The target is a protein from Actinomycetota that contains an integration host factor-like helix-two turn-helix domain. Its site spans helices and adjoining loops, with a mixture of hydrophobic, polar and charged side chains.

Target sequence: MAVPVLTNEQRIAASAKAVEVRIKRAALRRQLKESQISFNDVLAVAESDDIVSGMRVVTILESLPGIGKVKAATLMETCEIAFSRRMKGLGTTQAQKLRIALNGRAS

The binder is a nanobody (VHH) with this starting sequence: QLQLVESGGGLVQAGGSMRLSCAASGTISTYHMGWHRQAPGKQRELVAKIILLFTAYDDSVKGRFTISRDNTKNTVYLQMNSLKVEDTAVYYCAAWLPGSDYPDYWGQGTQVTVSS

Predicted starting complex, target first:
């Protein structure tokens, strides 16, 4: 398959964008882990921010305090959300199921 | 503790622009900051929110409104472009402590009236 030839300007812009995406996503994960941002905040941001809307739901869940890979996978299964689902593809009903499940596990 | 004072409201023609300001009595860099509005006979609704490094907007204002802040001046702004009659409301500045689902502090509100 042929890949389009990028100009030097396009290649530099693409690299800068990739760095921006990585930095913002790392910041979001850290802020979730530290309880500076809530899951509800991420739902709201995902409607307005392309970088966040492109993140996988399971990655967001794994970033919450006390939720590791096993618990995150269980939440995805319980709420009937495909493991590969991204935030932009999360329906209103599925988002509500997750909110309820996350509140139900809170100490 | 944190006091919020809105300014910049008034009368504007449909299609016009207006910028609201919210001056805080203290440091805002660690708060989530935002704007709500309440039209006559309606419930107060979120318009825009700064969630640390991220922003969120109500669908009805996306592409027309921009929230921003200047931490050195402890001020939050709402730039409103392409205003519509349905944007007429009292606009309230709000602040959330990190992790809160509801605003912890509110301003007194500023009236925005959009005439056709």
């Amino acid at each position: 398959m042929a890949v389009p030839v990028l100009t030097n300007e396009q290649r530099i812009a693409a690299s800068a964008k990739a760095v921006e995406v990585r930095i913002k996503r790392a910041a979001l994960r850290r802020q979730l882990k530290e309880s500076q941002i809530s899951f509800n905040d991420v739902l709201a941001v995902a409607e307005s921010d392309d970088i966040v809307s492109g993140m996988r739901v399971v990655t967001i869940l794994e970033s919450l305090p006390g939720i590791g890979k096993v618990k995150a996978a269980t939440l995805m299964e319980t709420c009937e959300i495909a493991f590969s689902r991204r935030m932009k593809g999360l329906g209103t009903t599925q988002a509500q199921k997750l909110r309820i499940a996350l509140n139900g596990r809170a100490s | 503790q944190l006091q919020l004072v809105e300014s910049g409201g008034g009368l504007v023609q449909a299609g016009g622009s207006m910028r609201l300001s919210c001056a805080a009595s203290g440091t805002i860099s660690t708060y989530h900051m935002g704007w709500h509005r309440q039209a006559p006979g309606k419930q107060r609704e979120l318009v825009a929110k700064i969630i640390l490094l991220f922003t969120a907007y109500d669908d009805s204002v996306k592409g027309r409104f921009t929230i921003s802040r200047d931490n050195t001046k402890n001020t939050v702004y709402l730039q409103m472009n392409s205003l519509k009659v349905e944007d007429t409301a009292v606009y309230y500045c709000a602040a959330w402590l990190p992790g809160s689902d509801y605003p912890d502090y509110w301003g007194q509100g500023t009236q925005v009236t959009v005439s056709s």

All structures and binding outcomes here come from computation, not measurement. Residues are numbered sequentially along each chain, without an antibody numbering scheme. Each trial is compared with the parent sequence, meaning the best design up to that point.

## Trial 1

Problem: Would you expect I51V/A56L, both in CDR2, to help this binder engage the target?

Solution: No, the pair is predicted to hinder engagement and is dropped. In the parent sequence, Ile51 rests against target Ile37, Asp41 and Val45, and Ala56 against target Ala44. The variant cannot be placed reliably, so its contacts offer no explanation.

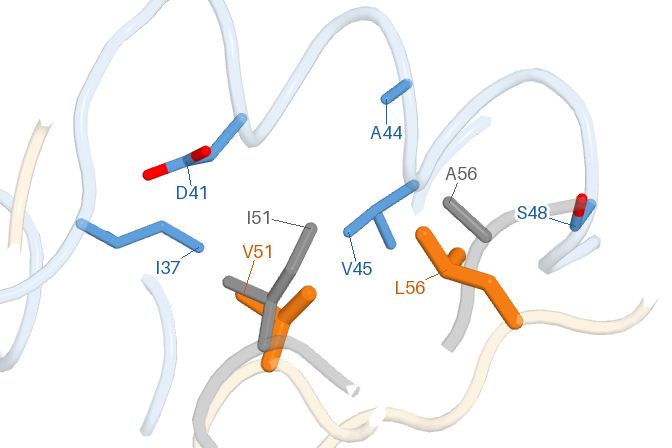
I51V/A56L near target Ile37, Asp41, Ala44 and Val45, with old side chains gray, new ones orange and target residues blue. The close-ups each come from a single predicted structure, whose polar contacts are dashed; the description keeps to bonds found in a majority of the models.

## Trial 2

Problem: Tighter or looser binding after H32S/I51V?

Solution: Tighter, by prediction, and both substitutions enter the parent sequence. In CDR1, Ser32 gives up the histidine's hydrogen bond to the target Gln36 backbone, while binder Val51 keeps all the isoleucine's partners. CDR3 gains hydrogen bonds from Gly99 to target Gln36, backbone to backbone, and from Asp101 to target Ser38. The smaller side chains may let that loop settle closer, though neither can be credited alone.

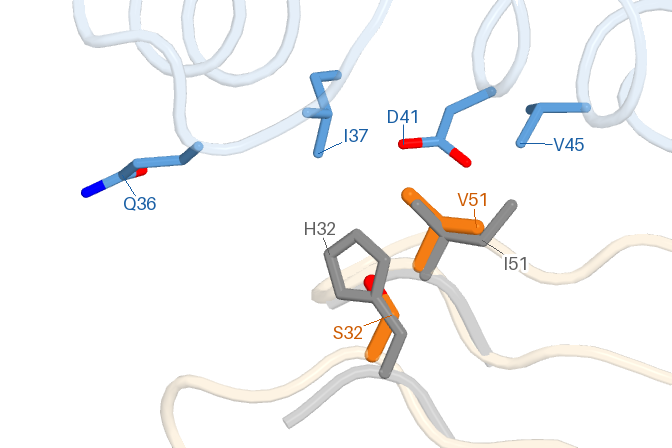
H32S/I51V with target Gln36, Ile37, Asp41 and Val45.

## Trial 3

Problem: Is L52Q, in CDR2, harmful or helpful to the complex?

Solution: Neither; it is modelled as roughly neutral, and Leu52 stays. The leucine touches target Gln31 and Ile37, whereas glutamine reaches only Gln31, and binder Val51 loses target Val45. These hydrophobic contacts appear dispensable.

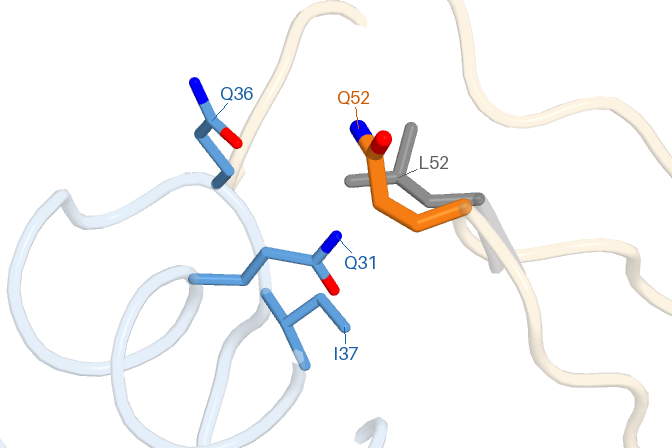
L52Q beside target Gln31, Gln36 and Ile37.

## Trial 4

Problem: Is binding enhanced by the F54W/W96Y variant?

Solution: Yes, predicted binding is enhanced, and both substitutions are kept. In CDR2, Phe54 lies against target Lys24, Leu28, Val45 and Val52. Tryptophan's larger ring system also reaches target Ile37 and Asp49 and forms a hydrogen bond with Gln31. This plausibly outweighs the contacts lost by binder Val51, Leu52 and Tyr57. Position 96, in CDR3, makes no lasting contact either way, but this trial cannot separate the two effects.

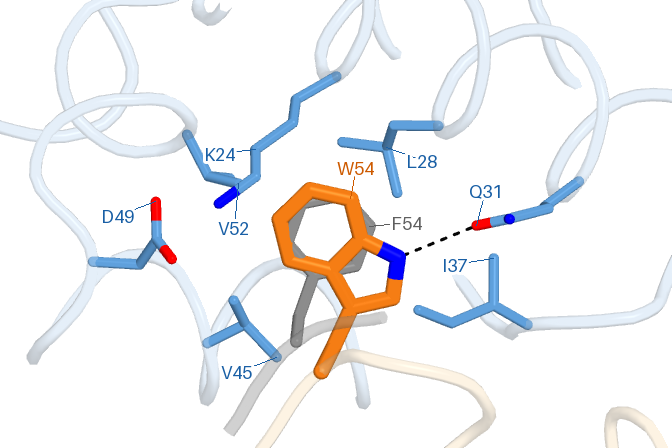
F54W among target Lys24, Leu28, Gln31, Ile37, Val45, Asp49 and Val52.

## Trial 5

Problem: Would you expect D101N, in CDR3, to help engagement?

Solution: No, it is expected to hinder engagement, so Asp101 remains. The aspartate hydrogen-bonds to target Ser38 and Asn40, despite sitting near the like charge of target Asp41. Asparagine removes that repulsion and still touches Asn40, but keeps only the bond to Ser38. The lost bond seems to matter more than the relief.

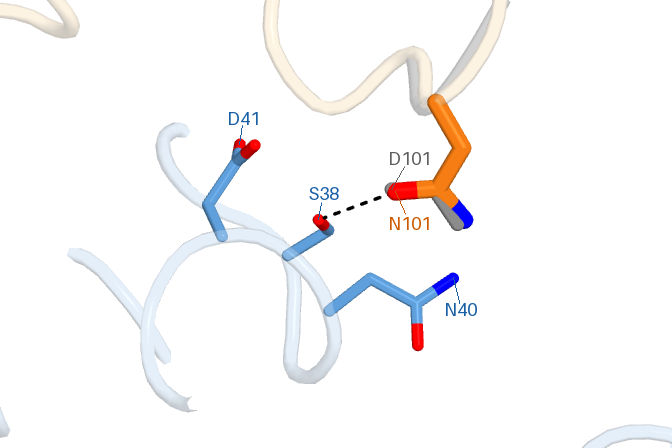
D101N with target Ser38, Asn40 and Asp41.

## Trial 6

Problem: Does A56W/P98N make binding tighter or looser?

Solution: Far looser, the prediction says, and the parent sequence stands. Binder Ala56 sits against target Ala44 and Val45, while Pro98 in CDR3 grazes target Ser35. No dependable arrangement emerges for the variant. Tryptophan may crowd the target helix, or losing proline may slacken the binder's loop.

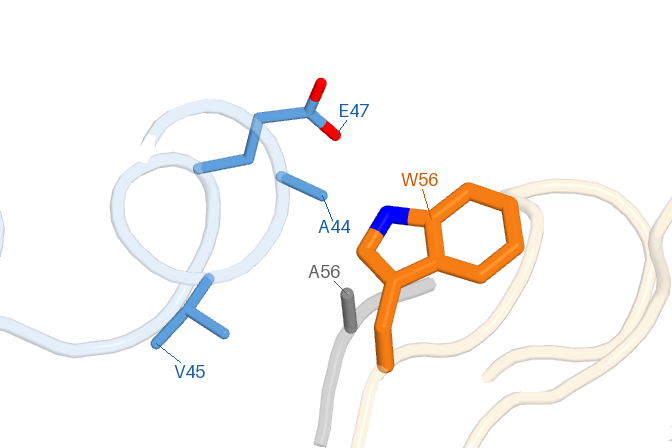
A56W near target Ala44, Val45 and Glu47.

## Trial 7

Problem: Is the CDR3 swap P98G/G99P harmful or helpful?

Solution: It is predicted to be very harmful and is discarded. Binder Gly99 originally skims the target from Ser35 to Ser38. Proline there leans on Ser38, while Gly98 makes no stable contact. Binder Asp101 loses its bond to target Ser38, and binder Trp54 and Lys62 each lose some packing. Moving a rigid proline into a flexible glycine's place probably reshapes the loop.

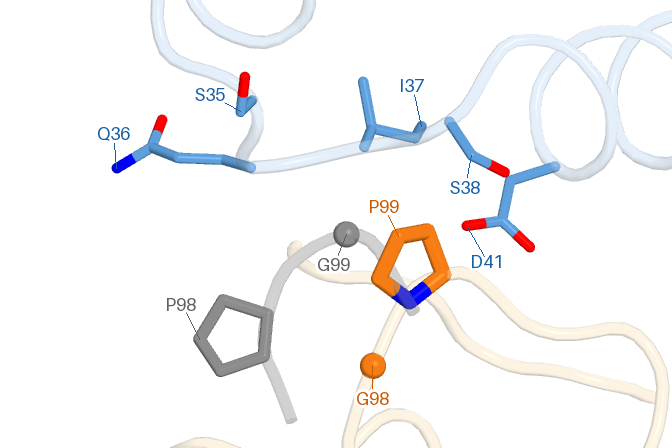
P98G/G99P along target Ser35, Gln36, Ile37 and Ser38.

## Trial 8

Problem: Does the T30V/W54F variant enhance binding?

Solution: No, computed binding is diminished, and neither substitution is kept. Position 30, in CDR1, has no steady partner before or after. Binder Phe54 gives up target Ile37, Asp49 and the hydrogen bond to Gln31, although binder Leu52, Tyr57 and Gly99 regain contacts. Together with trial 4, this suggests that tryptophan suits the patch better than phenylalanine.

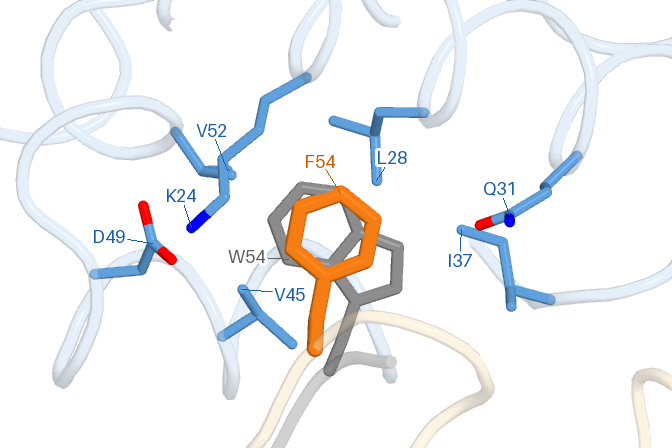
W54F with target Leu28, Gln31, Ile37, Val45 and Asp49.

## Trial 9

Problem: Should W54S help the binder engage the target?

Solution: No, it is predicted to hinder engagement severely, and Trp54 stays. The variant has no trustworthy pose. Serine is small and polar, so it presumably cannot cover target Leu28, Ile37, Val45 and Val52 as the indole does. As a lone substitution, it ties the loss directly to binder position 54.

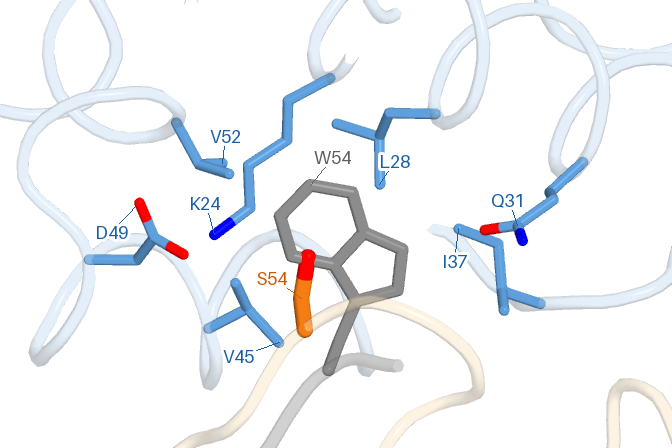
W54S facing target Leu28, Ile37, Val45 and Val52.

## Trial 10

Problem: Tighter or looser binding after W54Y/G99F?

Solution: Much looser in the model, so the pair is rejected. The variant's placement is too uncertain to read contacts from. Tyrosine preserves an aromatic ring at binder position 54, whereas phenylalanine adds bulk where Gly99 passes close to the target loop. Crowding there is plausible, but either substitution could contribute.

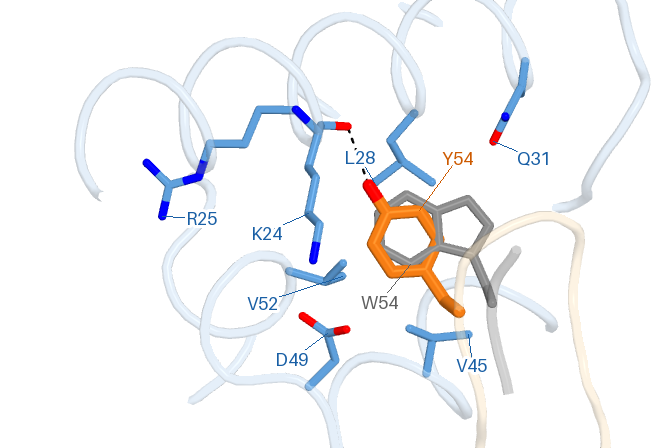
W54Y near target Lys24, Leu28, Gln31 and Val45.

## Trial 11

Problem: Is V51S/D101S harmful or helpful to the complex?

Solution: Strongly harmful, by prediction, and the parent sequence is unchanged. Binder Val51 normally meets target Ile37, and Asp101 bonds to target Ser38 and Asn40. The serines remove both a hydrophobic surface and a carboxylate, but without a reliable pose their effects cannot be traced.

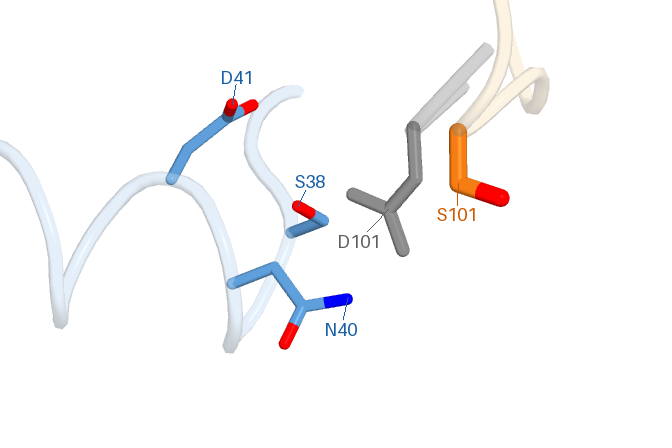
D101S, with the variant laid onto the parent sequence's pose, near target Ser38, Asn40 and Asp41.

## Trial 12

Problem: Is binding enhanced by V51K/W54V?

Solution: No, predicted binding is greatly diminished, and the variant is set aside. It finds no convincing position on the target. Lysine would bring a charge beside the hydrophobic target Ile37. Valine at binder position 54 is nonpolar, but probably too short to span the surface that tryptophan covers.

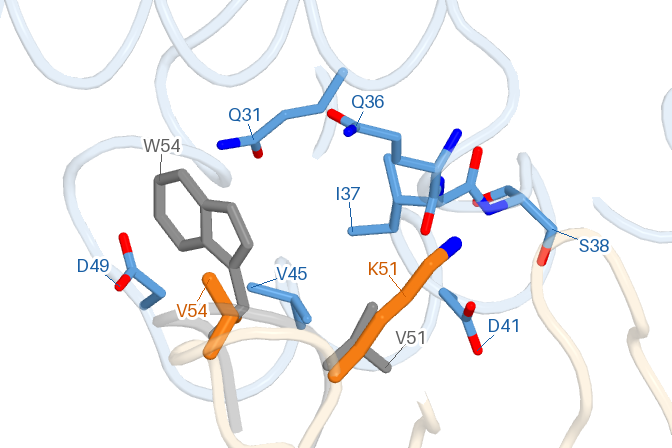
V51K/W54V, overlaid on the parent sequence's pose, with target Gln31, Ile37, Asp41 and Val45.

## Trial 13

Problem: Would you expect L53E, in CDR2, to help engagement?

Solution: Yes, it is predicted to help, and Glu53 joins the parent sequence. Leucine here has no consistent contact, whereas glutamate forms a hydrogen bond with target Gln31. A glutamine amide can both donate and accept hydrogen bonds, which may let it pair with binder Glu53 and Trp54 at once.

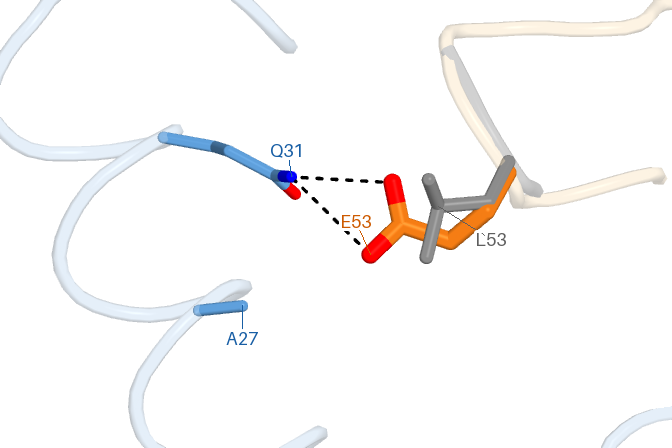
L53E beside target Ala27 and Gln31.

## Trial 14

Problem: Is binding tighter or looser with A56Y?

Solution: Neither, really; predicted binding is about the same, and Ala56 is retained. Tyrosine keeps the contacts with target Ala44 and Val45, and adds packing and a hydrogen bond to Asp41. However, binder Lys49 and Trp54 lose packing against target Asp41 and Asp49 respectively, and binder Lys62 loses its bond to the target Glu47 backbone. Gains and losses appear to cancel.

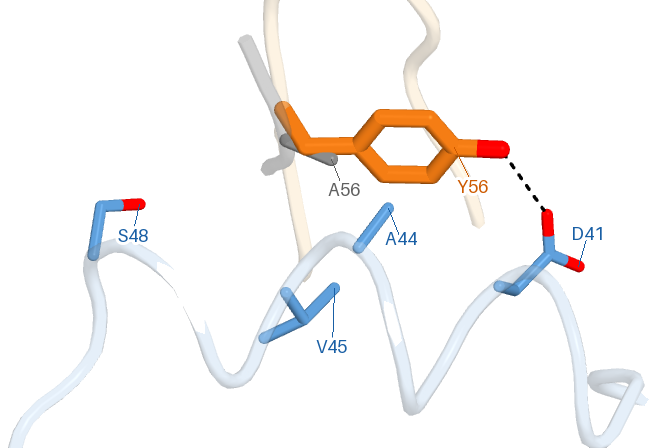
A56Y with target Asp41, Ala44, Val45 and Ser48.

## Trial 15

Problem: Does V51N/E53S harm or help the complex?

Solution: It harms the modelled complex badly and is not kept. In the parent sequence, Val51 touches target Ile37 and Asp41, and Glu53 bonds to target Gln31. The variant yields no secure pose. Asparagine may be too polar for the first role, or serine too short for the second.

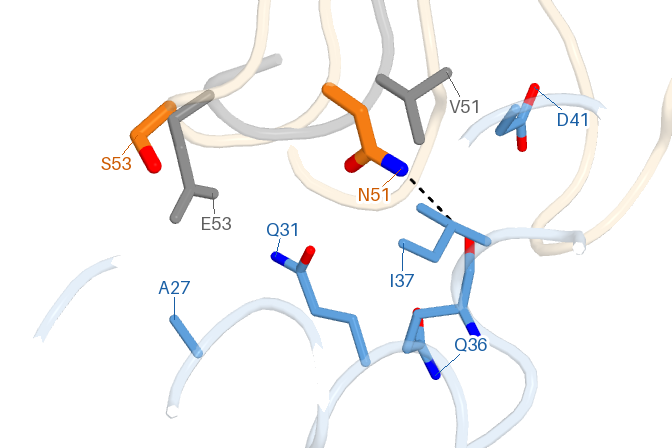
V51N/E53S near target Gln31, Ile37 and Asp41.

## Trial 16

Problem: Is binding enhanced by K49L, in CDR2?

Solution: No, it is predicted to fall sharply, so Lys49 stays. The lysine forms a salt bridge with target Asp41, which the uncharged leucine only brushes. Binder Lys62 also loses its salt bridge and packing with target Glu47. Binder Tyr57 regains a bond to target Ser48, and binder Asp59 moves clear of Glu47's like charge, but these apparently cannot replace the charge pairs.

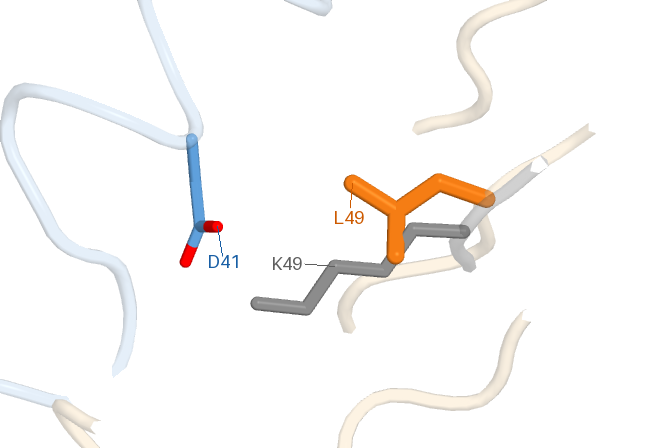
K49L opposite target Asp41.

## Trial 17

Problem: Would you expect S32T/W54F to help this binder engage?

Solution: No, it is expected to hinder engagement greatly, and both substitutions are dropped. Binder Thr32 only grazes target Asp41. Binder Phe54 loses target Ile37, and neither it nor Glu53 bonds to target Gln31. Losing both bonds may outweigh the contacts gained elsewhere, although the threonine's share is unknown.

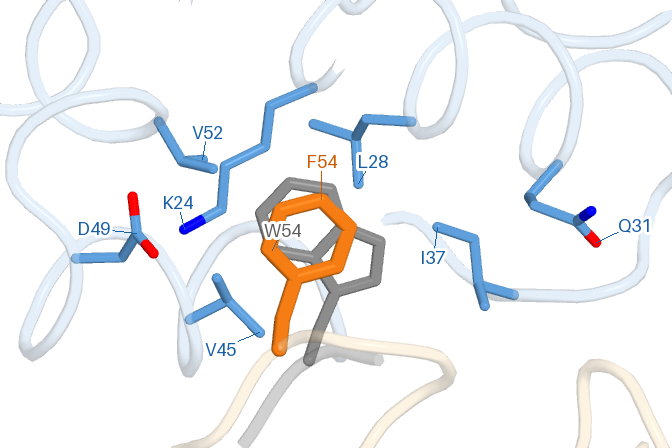
W54F among target Leu28, Gln31, Ile37 and Val52.

## Trial 18

Problem: Tighter or looser binding after W54Y/A56Y?

Solution: Neither, by prediction, so the parent sequence stands. Binder Tyr54 still covers target Lys24, Leu28, Ile37, Val45 and Val52, but loses Asp49 and the bond to Gln31. Binder Tyr56 again bonds to target Asp41, while binder Lys49 and Lys62 shed contacts. Tyrosine is thus tolerated at position 54 in this setting, which casts suspicion on G99F in trial 10.

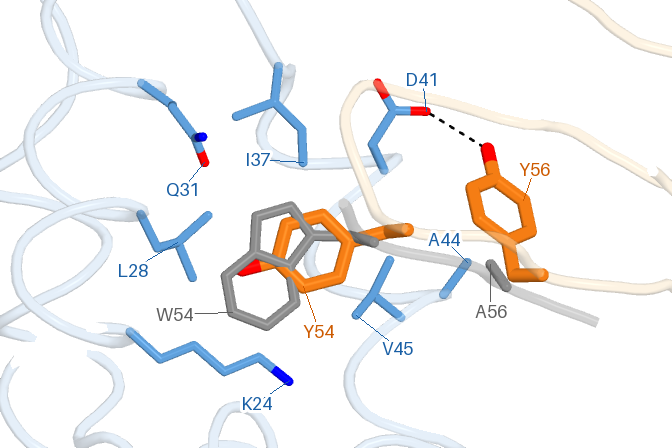
W54Y/A56Y with target Leu28, Gln31, Ile37, Asp41 and Val45.

## Trial 19

Problem: Is D101R harmful or helpful to the complex?

Solution: Very harmful, according to the prediction, and Asp101 is kept. A positive charge might seem to suit nearby target Asp41, yet arginine makes only glancing contact with target Asn40 and Asn103. The hydrogen bonds to target Ser38 and Asn40 vanish, as does some packing by binder Lys49 and Lys62. A short hydrogen-bond acceptor seems to fit here better than a long cation.

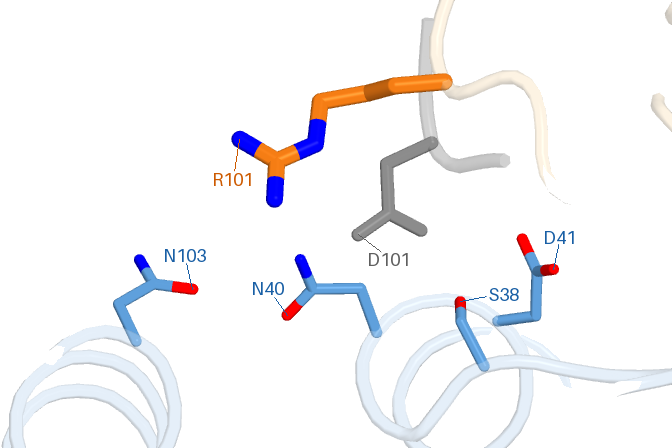
D101R near target Ser38, Asn40, Asp41 and Asn103.

## The best design and what the predictions favor

The best design comes from trial 13 and carries H32S/I51V/L53E/F54W/W96Y. It is predicted to bind far better than the starting sequence, with a confidently modelled interface.

Final sequence: QLQLVESGGGLVQAGGSMRLSCAASGTISTYSMGWHRQAPGKQRELVAKIVLEWTAYDDSVKGRFTISRDNTKNTVYLQMNSLKVEDTAVYYCAAYLPGSDYPDYWGQGTQVTVSS

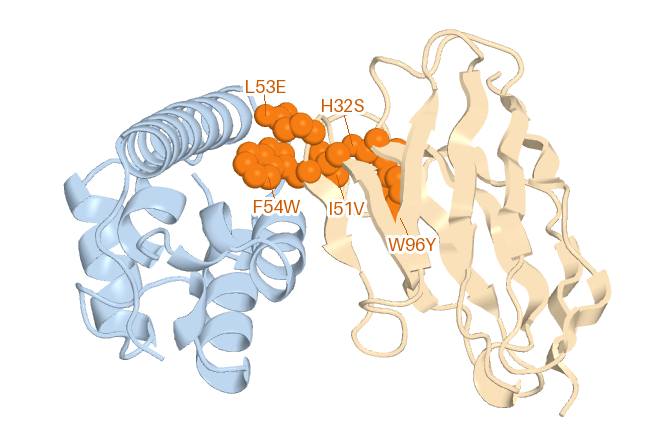
The whole final complex, with the target pale blue, the binder pale orange and side chains that differ from the start as orange spheres.

The predictions favor a large aromatic side chain at binder position 54, lying across target Leu28, Ile37, Val45 and Val52. Tryptophan is the best supported choice, and it shares target Gln31 as a hydrogen-bond partner with binder Glu53. Beside them, a hydrophobic residue such as valine at position 51 suits target Ile37, although the evidence against polar replacements comes only from paired substitutions.

Around this core, the predictions favor binder Lys49 paired with target Asp41, and binder Asp101 bonded to target Ser38 and Asn40. Framework Lys62 adds a modelled salt bridge to target Glu47, though it is never varied. Binder position 52 tolerates glutamine and position 56 tolerates tyrosine, without gain.

The changes to avoid are shrinking binder residue 54, removing the positive charge at 49, and replacing Asp101 merely to escape a nearby like charge. Pro98 and Gly99 in CDR3 are also best left alone, since every variant that alters either is predicted to bind far more weakly.